# A minibinder for a DinB family protein

The target is a DinB family protein from Bacillales.

Target sequence: MKTNVEIISDLEQFTTWVEGLKAHNHQLMFKPIAEGKWSIAEILSHIMFWDRYILKEMIPNMKQDADLSTIEFQELNDKAAEYALSGVSFEFLLEELIESRKKLVSYLRGKTDEEFTVSFKINGDAVDNYTGYPFTLYNYICDFIWHDNHHKKQMEEFLSKM

Starting binder: VDEFFAALERGDRARAIELIENNPPEGREIVLAFVREHFGERPAALVARKLTPRNLRRFARRLVSMDRSGDFGALAFNSLLSDALEDD

In silico complex, binder last:
Amino acid sequence: MKTNVEIISDLEQFTTWVEGLKAHNHQLMFKPIAEGKWSIAEILSHIMFWDRYILKEMIPNMKQDADLSTIEFQELNDKAAEYALSGVSFEFLLEELIESRKKLVSYLRGKTDEEFTVSFKINGDAVDNYTGYPFTLYNYICDFIWHDNHHKKQMEEFLSKM
Amino acid sequence: VDEFFAALERGDRARAIELIENNPPEGREIVLAFVREHFGERPAALVARKLTPRNLRRFARRLVSMDRSGDFGALAFNSLLSDALEDD
């Protein structure tokens, strides 16, 4: 089982992989990864929007016995995709993602070990229906690490065909 | 079910939604097949308990959006599951 320091380090490590994307053709990053799918730019914007959302609205409220409400999932994802296609350069998007992730990491590094283990509810549920684990900051961050790796594999598969 | 996945593969999201909405019994099986494919058998069983003809369109729209983004995982599943609770 990873420590709090190790999972925070895993979150930060994603920026190293993201920096490597600067070496690729930037126009390729706006091409859908398959017919009808998001582009890499949309996927990266999506990760950034969730980093910003959880840092602002979720993590600060994760206190013992709190009951948190989540934003409408599809609304946030739609806004992230729109932003990626709004005319931003790929390099600017990468800089924004890296900055947002570093802010999230910095905030998490300021938390005590106890703050990672307090139990809370999301939408009235004390237990994650998918994983079967209780909602804690630790388990929540582990879900985002899984999410990073899932999208990284998705993007790497596309890039490997180039 | 096969036609639904073929529609997704070619990017025809409108057709994919139509396939779920136009025949509710088959639409239900399509939703469950998608959940099983991306989340597993236990998640599909949880969705099966909440899926109704009334909420089928909302599930259909959500499935095609998830396919487009590739955004799967605990947060995506829990959001999909909670959509049934908002029917009231």

Nothing here has been measured: every structure and every change in binding is a model's prediction.

## 1. Pro43Gly/Gly70Ser

In the starting design, the first parent, Pro43 of helix 4 rests on target Tyr130, and the backbone of loop residue Gly70 hydrogen-bonds to target His150. The variant's predicted grip is far looser than before, and no reliable bound structure emerges. Removing proline's ring may uncover the tyrosine, while serine may crowd a turn that suits glycine.

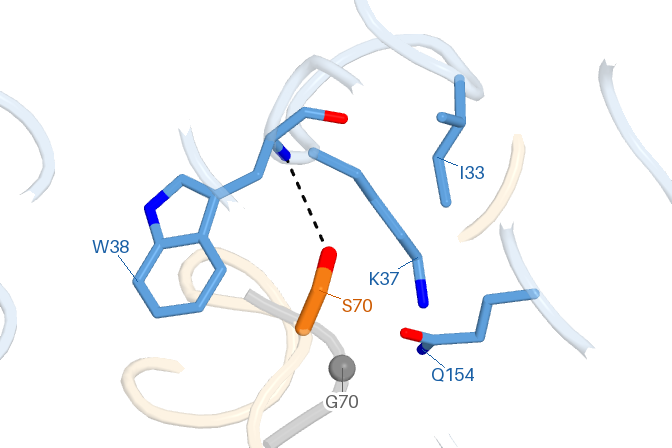
Gly70Ser near target Lys37, Trp38 and Gln154, with the old side chain gray, the new one orange and target residues blue. These views use one predicted model apiece and draw its polar contacts as dashes; the description keeps to bonds found in a majority of the models.

## 2. Arg68Phe/Asp71Leu

Binder Arg68, in helix 5, lies against target Lys37 and Trp38 and pairs backbones with the latter. Asp71, in the following loop, hydrogen-bonds to target His46, Asn77 and His147. The computed affinity trails the parent's by a wide margin, and the binder's placement is uncertain. Leucine cannot accept the aspartate's hydrogen bonds, a plausible cause, although Phe68 may contribute.

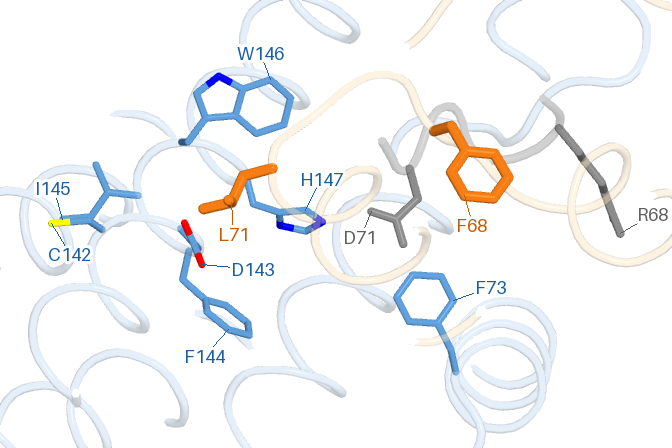
Asp71Leu and Arg68Phe, laid onto the parent's pose, near target Phe73, Trp146 and His147.

## 3. Asp67Tyr/Leu75Met

Asp67 of binder helix 5 holds target Lys37 through a salt bridge and a backbone hydrogen bond. Leu75 of helix 6 nestles among target Trp50, Phe73 and Phe144. Put simply, these swaps are expected to make the binder stick far less tightly. No dependable complex results. Tyrosine forfeits the charge pair, and flexible methionine may fill the aromatic pocket less snugly.

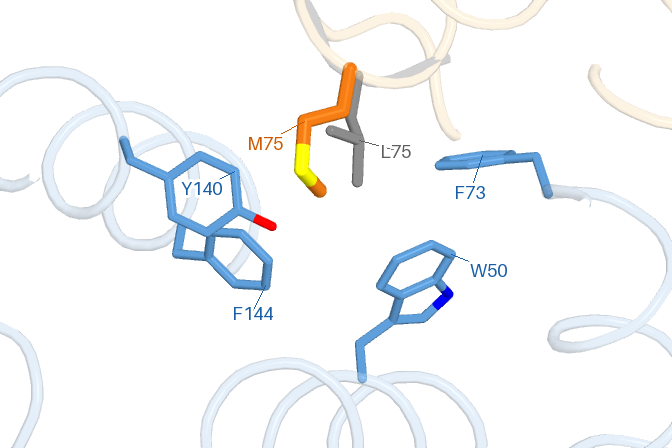
Leu75Met among target Trp50, Phe73, Tyr140 and Phe144.

## 4. Leu8Ile/Ser79Asp

Leu8 of binder helix 1 grazes target Glu35, and Ser79 of helix 6 sits on target Phe73. Together, the swaps hurt predicted binding badly.

Ile8 makes no lasting contact, while Asp79 stays on Phe73. Binder Leu75 trades target Trp50 for Tyr140, and binder Asn78 gains contacts with target Asp128 and Asn129. A carboxylate beside an aromatic ring sheds water with little compensation, which may outweigh those gains.

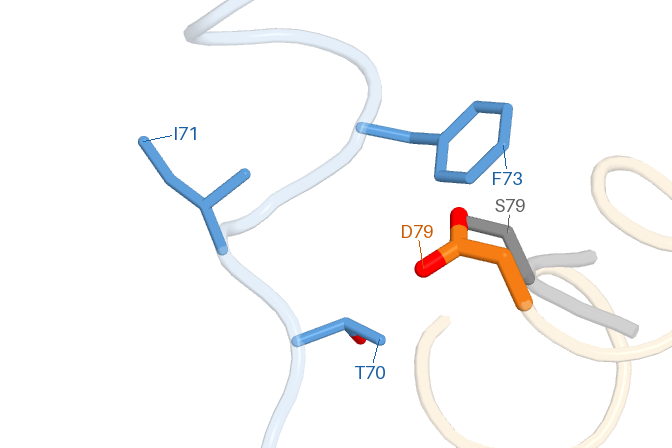
Ser79Asp beside target Thr70, Ile71 and Phe73.

## 5. Ser69Val/Ala76Lys

Binder Ser69, in helix 5, touches target Trp38 and makes a backbone hydrogen bond to target Gln154. Ala76, in helix 6, meets target Phe73. The variant is predicted to be much less able to bind, and its docking is unresolved. Both swaps enlarge small residues lying against aromatic rings, so crowding is a likely explanation.

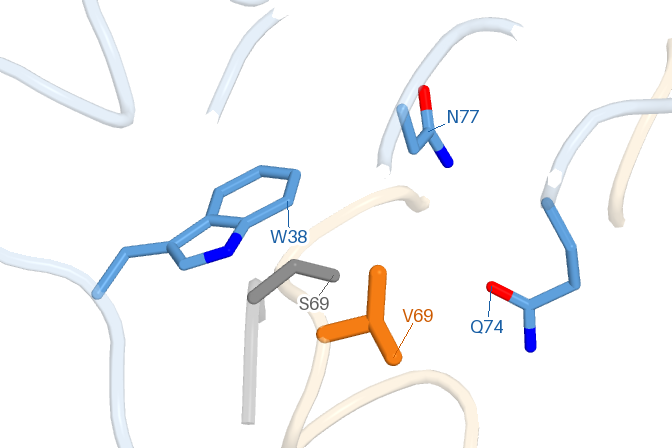
Ser69Val near target Trp38, Gln74 and Asn77.

## 6. Asp67Leu/Phe77Tyr

Binder Asp67 pairs with target Lys37, while Phe77 of helix 6 leans on target Tyr130. The modelled grip is far looser than the parent's, with no trustworthy bound arrangement. Leucine removes the salt bridge, and the added hydroxyl at position 77 may lack room or a partner. Either could be responsible.

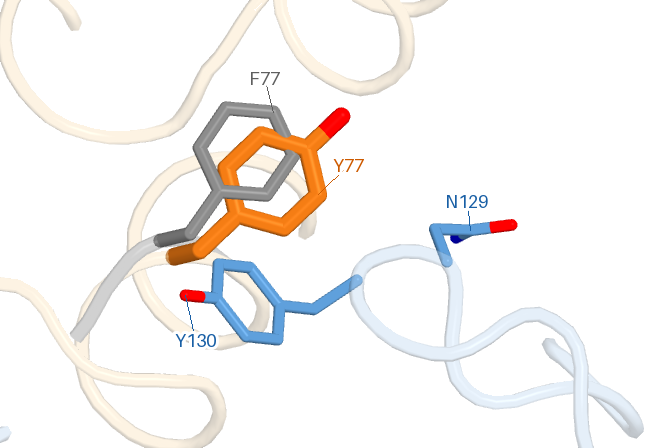
Phe77Tyr beside target Asn129 and Tyr130.

## 7. Arg10Glu/Pro43Asp

Arg10 of binder helix 1 brushes target Glu35, and binder Pro43 covers target Tyr130. The predicted affinity falls well short of the parent's, and the model cannot place the binder with confidence. Glu10 could repel Glu35, while Asp43 offers the tyrosine a charge in place of a nonpolar surface.

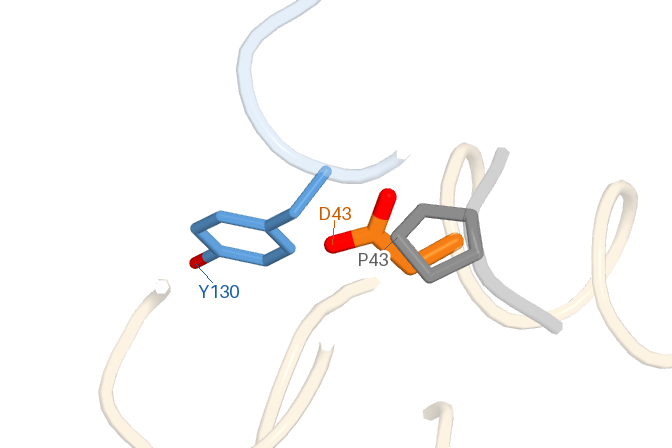
Pro43Asp next to target Tyr130.

## 8. Phe39Ala/Leu46Val

Phe39 of binder helix 3 also presses on target Tyr130, whereas Leu46 of helix 4 only skims target Asn129. In short, the variant is computed to stick much less tightly. No convincing complex forms. Shrinking both side chains probably strips cover from the tyrosine and may loosen the binder's own helical packing.

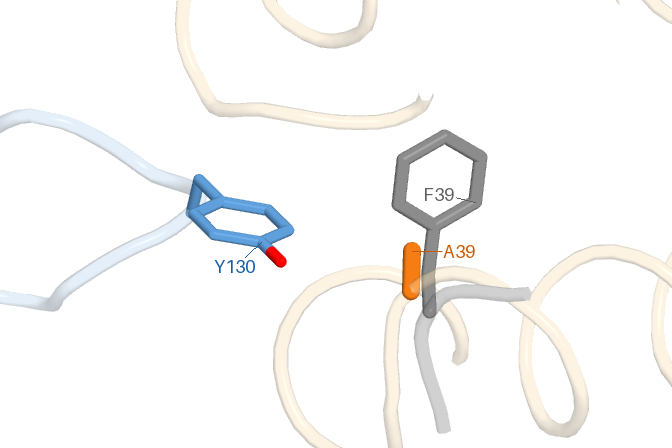
Phe39Ala next to target Tyr130.

## 9. Leu8Lys/Phe77Met

Binder Leu8 lies at the fringe of target Glu35, and binder Phe77 against target Tyr130. This pair of swaps does severe harm to predicted binding and leaves the binding mode undefined. Methionine lacks the flat ring that may suit Tyr130. Lysine could attract Glu35, but might also disturb a leucine that supports the fold.

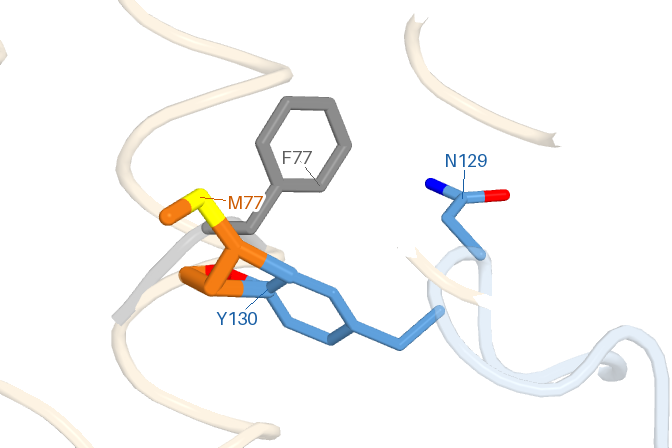
Phe77Met beside target Asn129 and Tyr130.

## 10. Ser69Tyr/Asn78His

Binder Ser69 tucks against target Trp38, and Asn78 of helix 6 hydrogen-bonds to target Asp128. The model leaves this variant far less able to bind, without a settled position on the target. Tyrosine, like valine earlier, may be too bulky at position 69, and histidine may not reproduce the amide's bonding geometry.

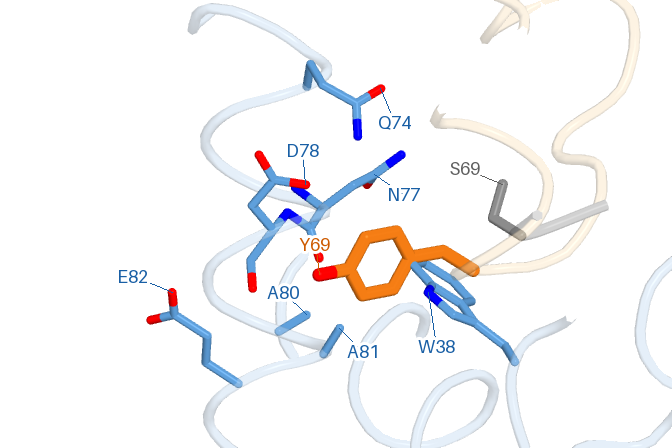
Ser69Tyr, laid onto the parent's pose, near target Trp38, Gln74 and Asn77.

## 11. Asp71Glu/Phe77Ile

Binder Asp71 bonds to target His46, Asn77 and His147, and binder Phe77 contacts target Tyr130. The expected grip is much looser than before, and the bound structure is unreliable. Glutamate keeps the charge but reaches farther, so this polar site may demand an exact length. The loss of the ring at position 77 is an equally possible cause.

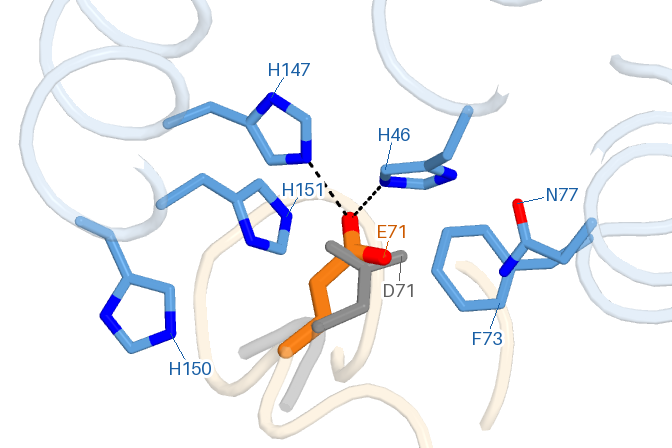
Asp71Glu among target His46, Asn77, His147, His150 and His151.

## 12. Ser65Arg/Gly73Ala

Ser65 of binder helix 5 rests against target Gln74, and the binder's loop residue Gly73 lightly touches target Tyr130 and Trp146. The computed affinity lags far behind the parent's.

Arg65 keeps only a glancing contact with Gln74, while Ala73 now packs against Trp146. These modest shifts do not explain so large a loss, though the loop may need glycine's backbone freedom.

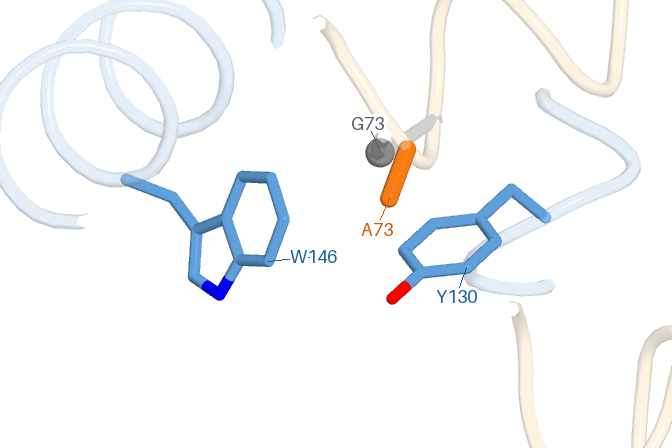
Gly73Ala near target Tyr130 and Trp146.

## 13. Arg62Phe/Asp71Tyr

Arg62 of binder helix 5 skirts target Glu72, Phe73 and Gln74, while binder Asp71 engages target His46, Asn77 and His147. Simply stated, the variant is predicted to stick far less tightly. No credible complex appears. Leucine, glutamate and tyrosine at position 71 all accompany large losses, suggesting a need for a short carboxylate, although none is tested alone.

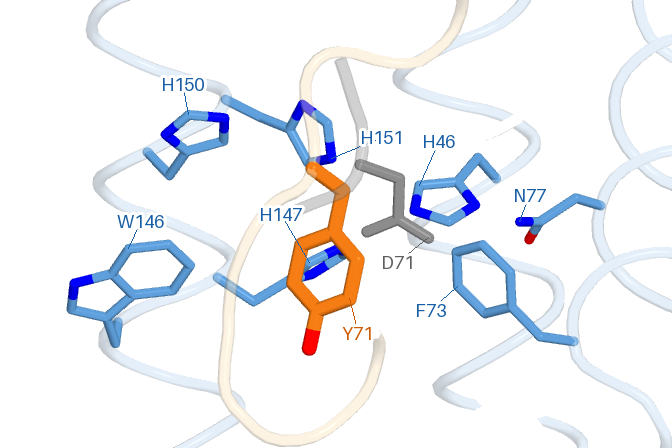
Asp71Tyr among target His46, Phe73, Asn77, His147 and His150.

## 14. Ser82His/Asp83Leu

In binder helix 6, Ser82 has no persistent partner on the target, and Asp83 lies near the like-charged target Glu72. These swaps help predicted binding, and the variant becomes the parent.

His82 grazes target Asn123, Leu83 makes no stable contact, and binder Asn78 gains a hydrogen bond to target Asn129. Relief of charge repulsion is a reasonable explanation, but the swaps' contributions cannot be separated.

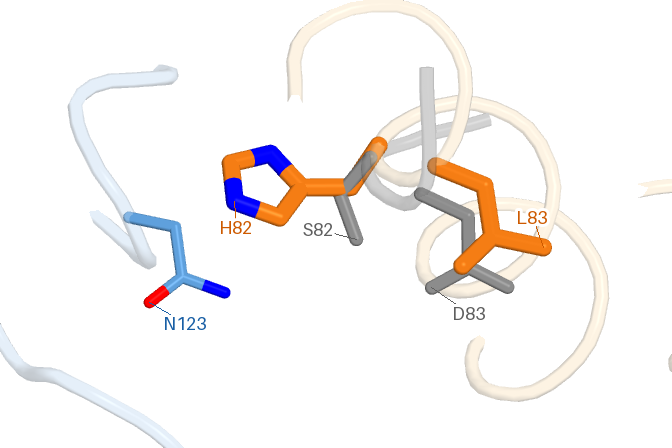
Ser82His and Asp83Leu, with target Asn123.

## 15. Asp67Ile/Phe72Asn

Binder Asp67 forms its salt bridge with target Lys37, and the binder's loop residue Phe72 lies on target His150. The variant is expected to be far less able to bind than the new parent, and its placement is doubtful. It gives up both a charge pair and a ring-to-ring contact, and either loss may matter.

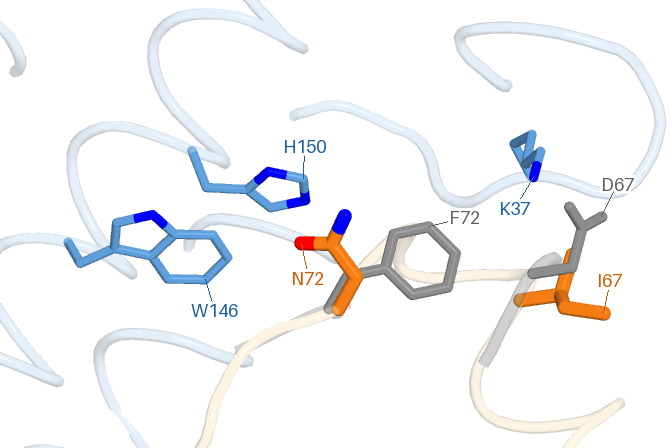
Phe72Asn and Asp67Ile with target Lys37, Trp146 and His150.

## 16. Arg13His/Lys50Arg

In the current parent, Arg13 of helix 2 only just reaches target Gly36, and Lys50 of helix 4 has no regular target contact. The variant's modelled grip is tighter than before, so it becomes the parent.

His13 packs against Gly36 and hydrogen-bonds to its backbone, while Arg50 still has no steady partner. Binder Arg68 loses its packing on target Lys37 and Trp38, as does binder Asp71 on target Phe73. The compact imidazole may suit the exposed glycine backbone, though Arg50 could help indirectly.

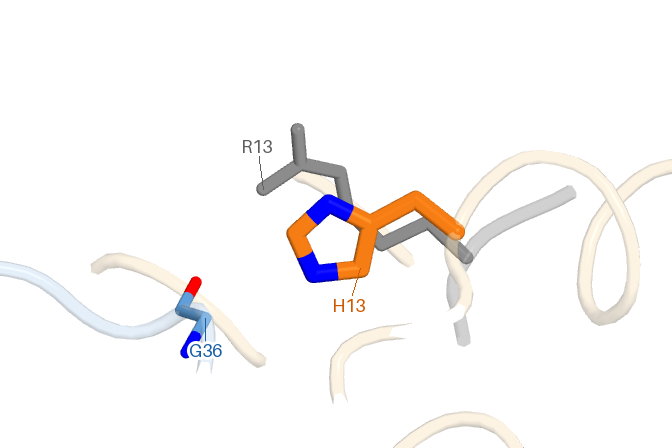
Arg13His beside target Gly36.

## 17. Leu46Ile/Asp67Trp

Binder Leu46 sits at the edge of target Asn129, and binder Asp67 pairs with target Lys37. The predicted affinity trails the parent's.

Ile46 remains marginal, and Trp67 lies against Lys37 without the salt bridge or backbone hydrogen bond. Binder Arg42 gains a bond to the backbone of target Tyr130, but binder Asn78 loses its bonds to Asn129. An indole along the lysine may only partly replace the charge pair.

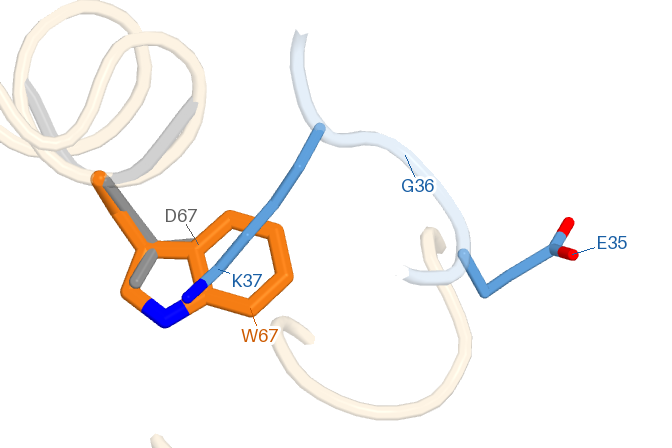
Asp67Trp near target Glu35, Gly36 and Lys37.

## 18. Pro43Leu/Phe72Tyr

Binder Pro43 contacts target Tyr130, and binder Phe72 contacts target His150. Put simply, the variant is predicted to stick about as tightly as before, and the parent stays.

Leu43 and Tyr72 keep the same partners. Binder Leu75 gains packing on target Phe73, while binder Asn78 loses its bonds to target Asn129. Unlike the earlier swaps at these positions, these preserve a nonpolar surface and an aromatic ring, which probably explains the tolerance.

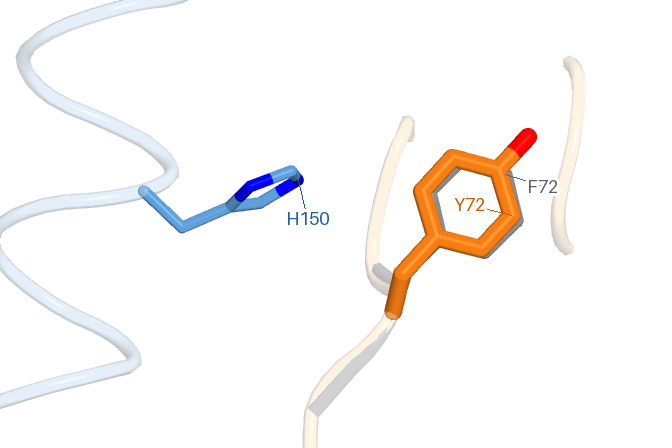
Phe72Tyr against target His150.

## The resulting design

The best design overall is variant 16, carrying Arg13His/Lys50Arg/Ser82His/Asp83Leu. It is predicted to bind better than the starting design, with a confidently modelled interface.

Final sequence: VDEFFAALERGDHARAIELIENNPPEGREIVLAFVREHFGERPAALVARRLTPRNLRRFARRLVSMDRSGDFGALAFNSLLHLALEDD

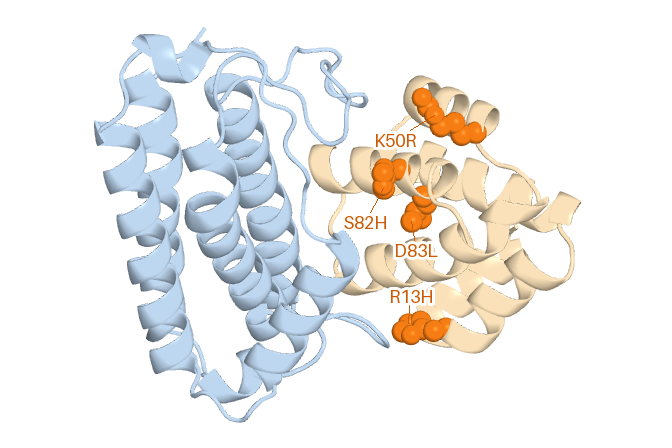
The final complex, with the target pale blue, the binder pale orange and side chains that differ from the start as orange spheres.

## What the target wants from a binder

Because every variant pairs swaps, preferences at single positions are inferences. The predictions favor preserving the binder's central loop and flanking helices: Asp71 against target His46 and His147, Asp67 opposite target Lys37, and an aromatic ring at position 72 on target His150. They also favor glycine at binder positions 70 and 73, and small, uncharged residues at 65, 69, 76 and 79.

The target's aromatic residues appear to want nonpolar cover. Binder Leu75 meets target Trp50 and Phe144, while binder Phe39, Phe77 and proline or leucine at 43 surround target Tyr130. Beside them, binder Asn78 supplies an amide for target Asp128 and Asn129.

The predicted gains come at the rim, in variants that place histidine against target Gly36 or remove an acid near target Glu72. Binder Glu86 lies near that same glutamate in the final design, a possible repulsion left untested. The predictions argue against like charges at the rim, acids against target Phe73 or Tyr130, and extra bulk at the small central positions.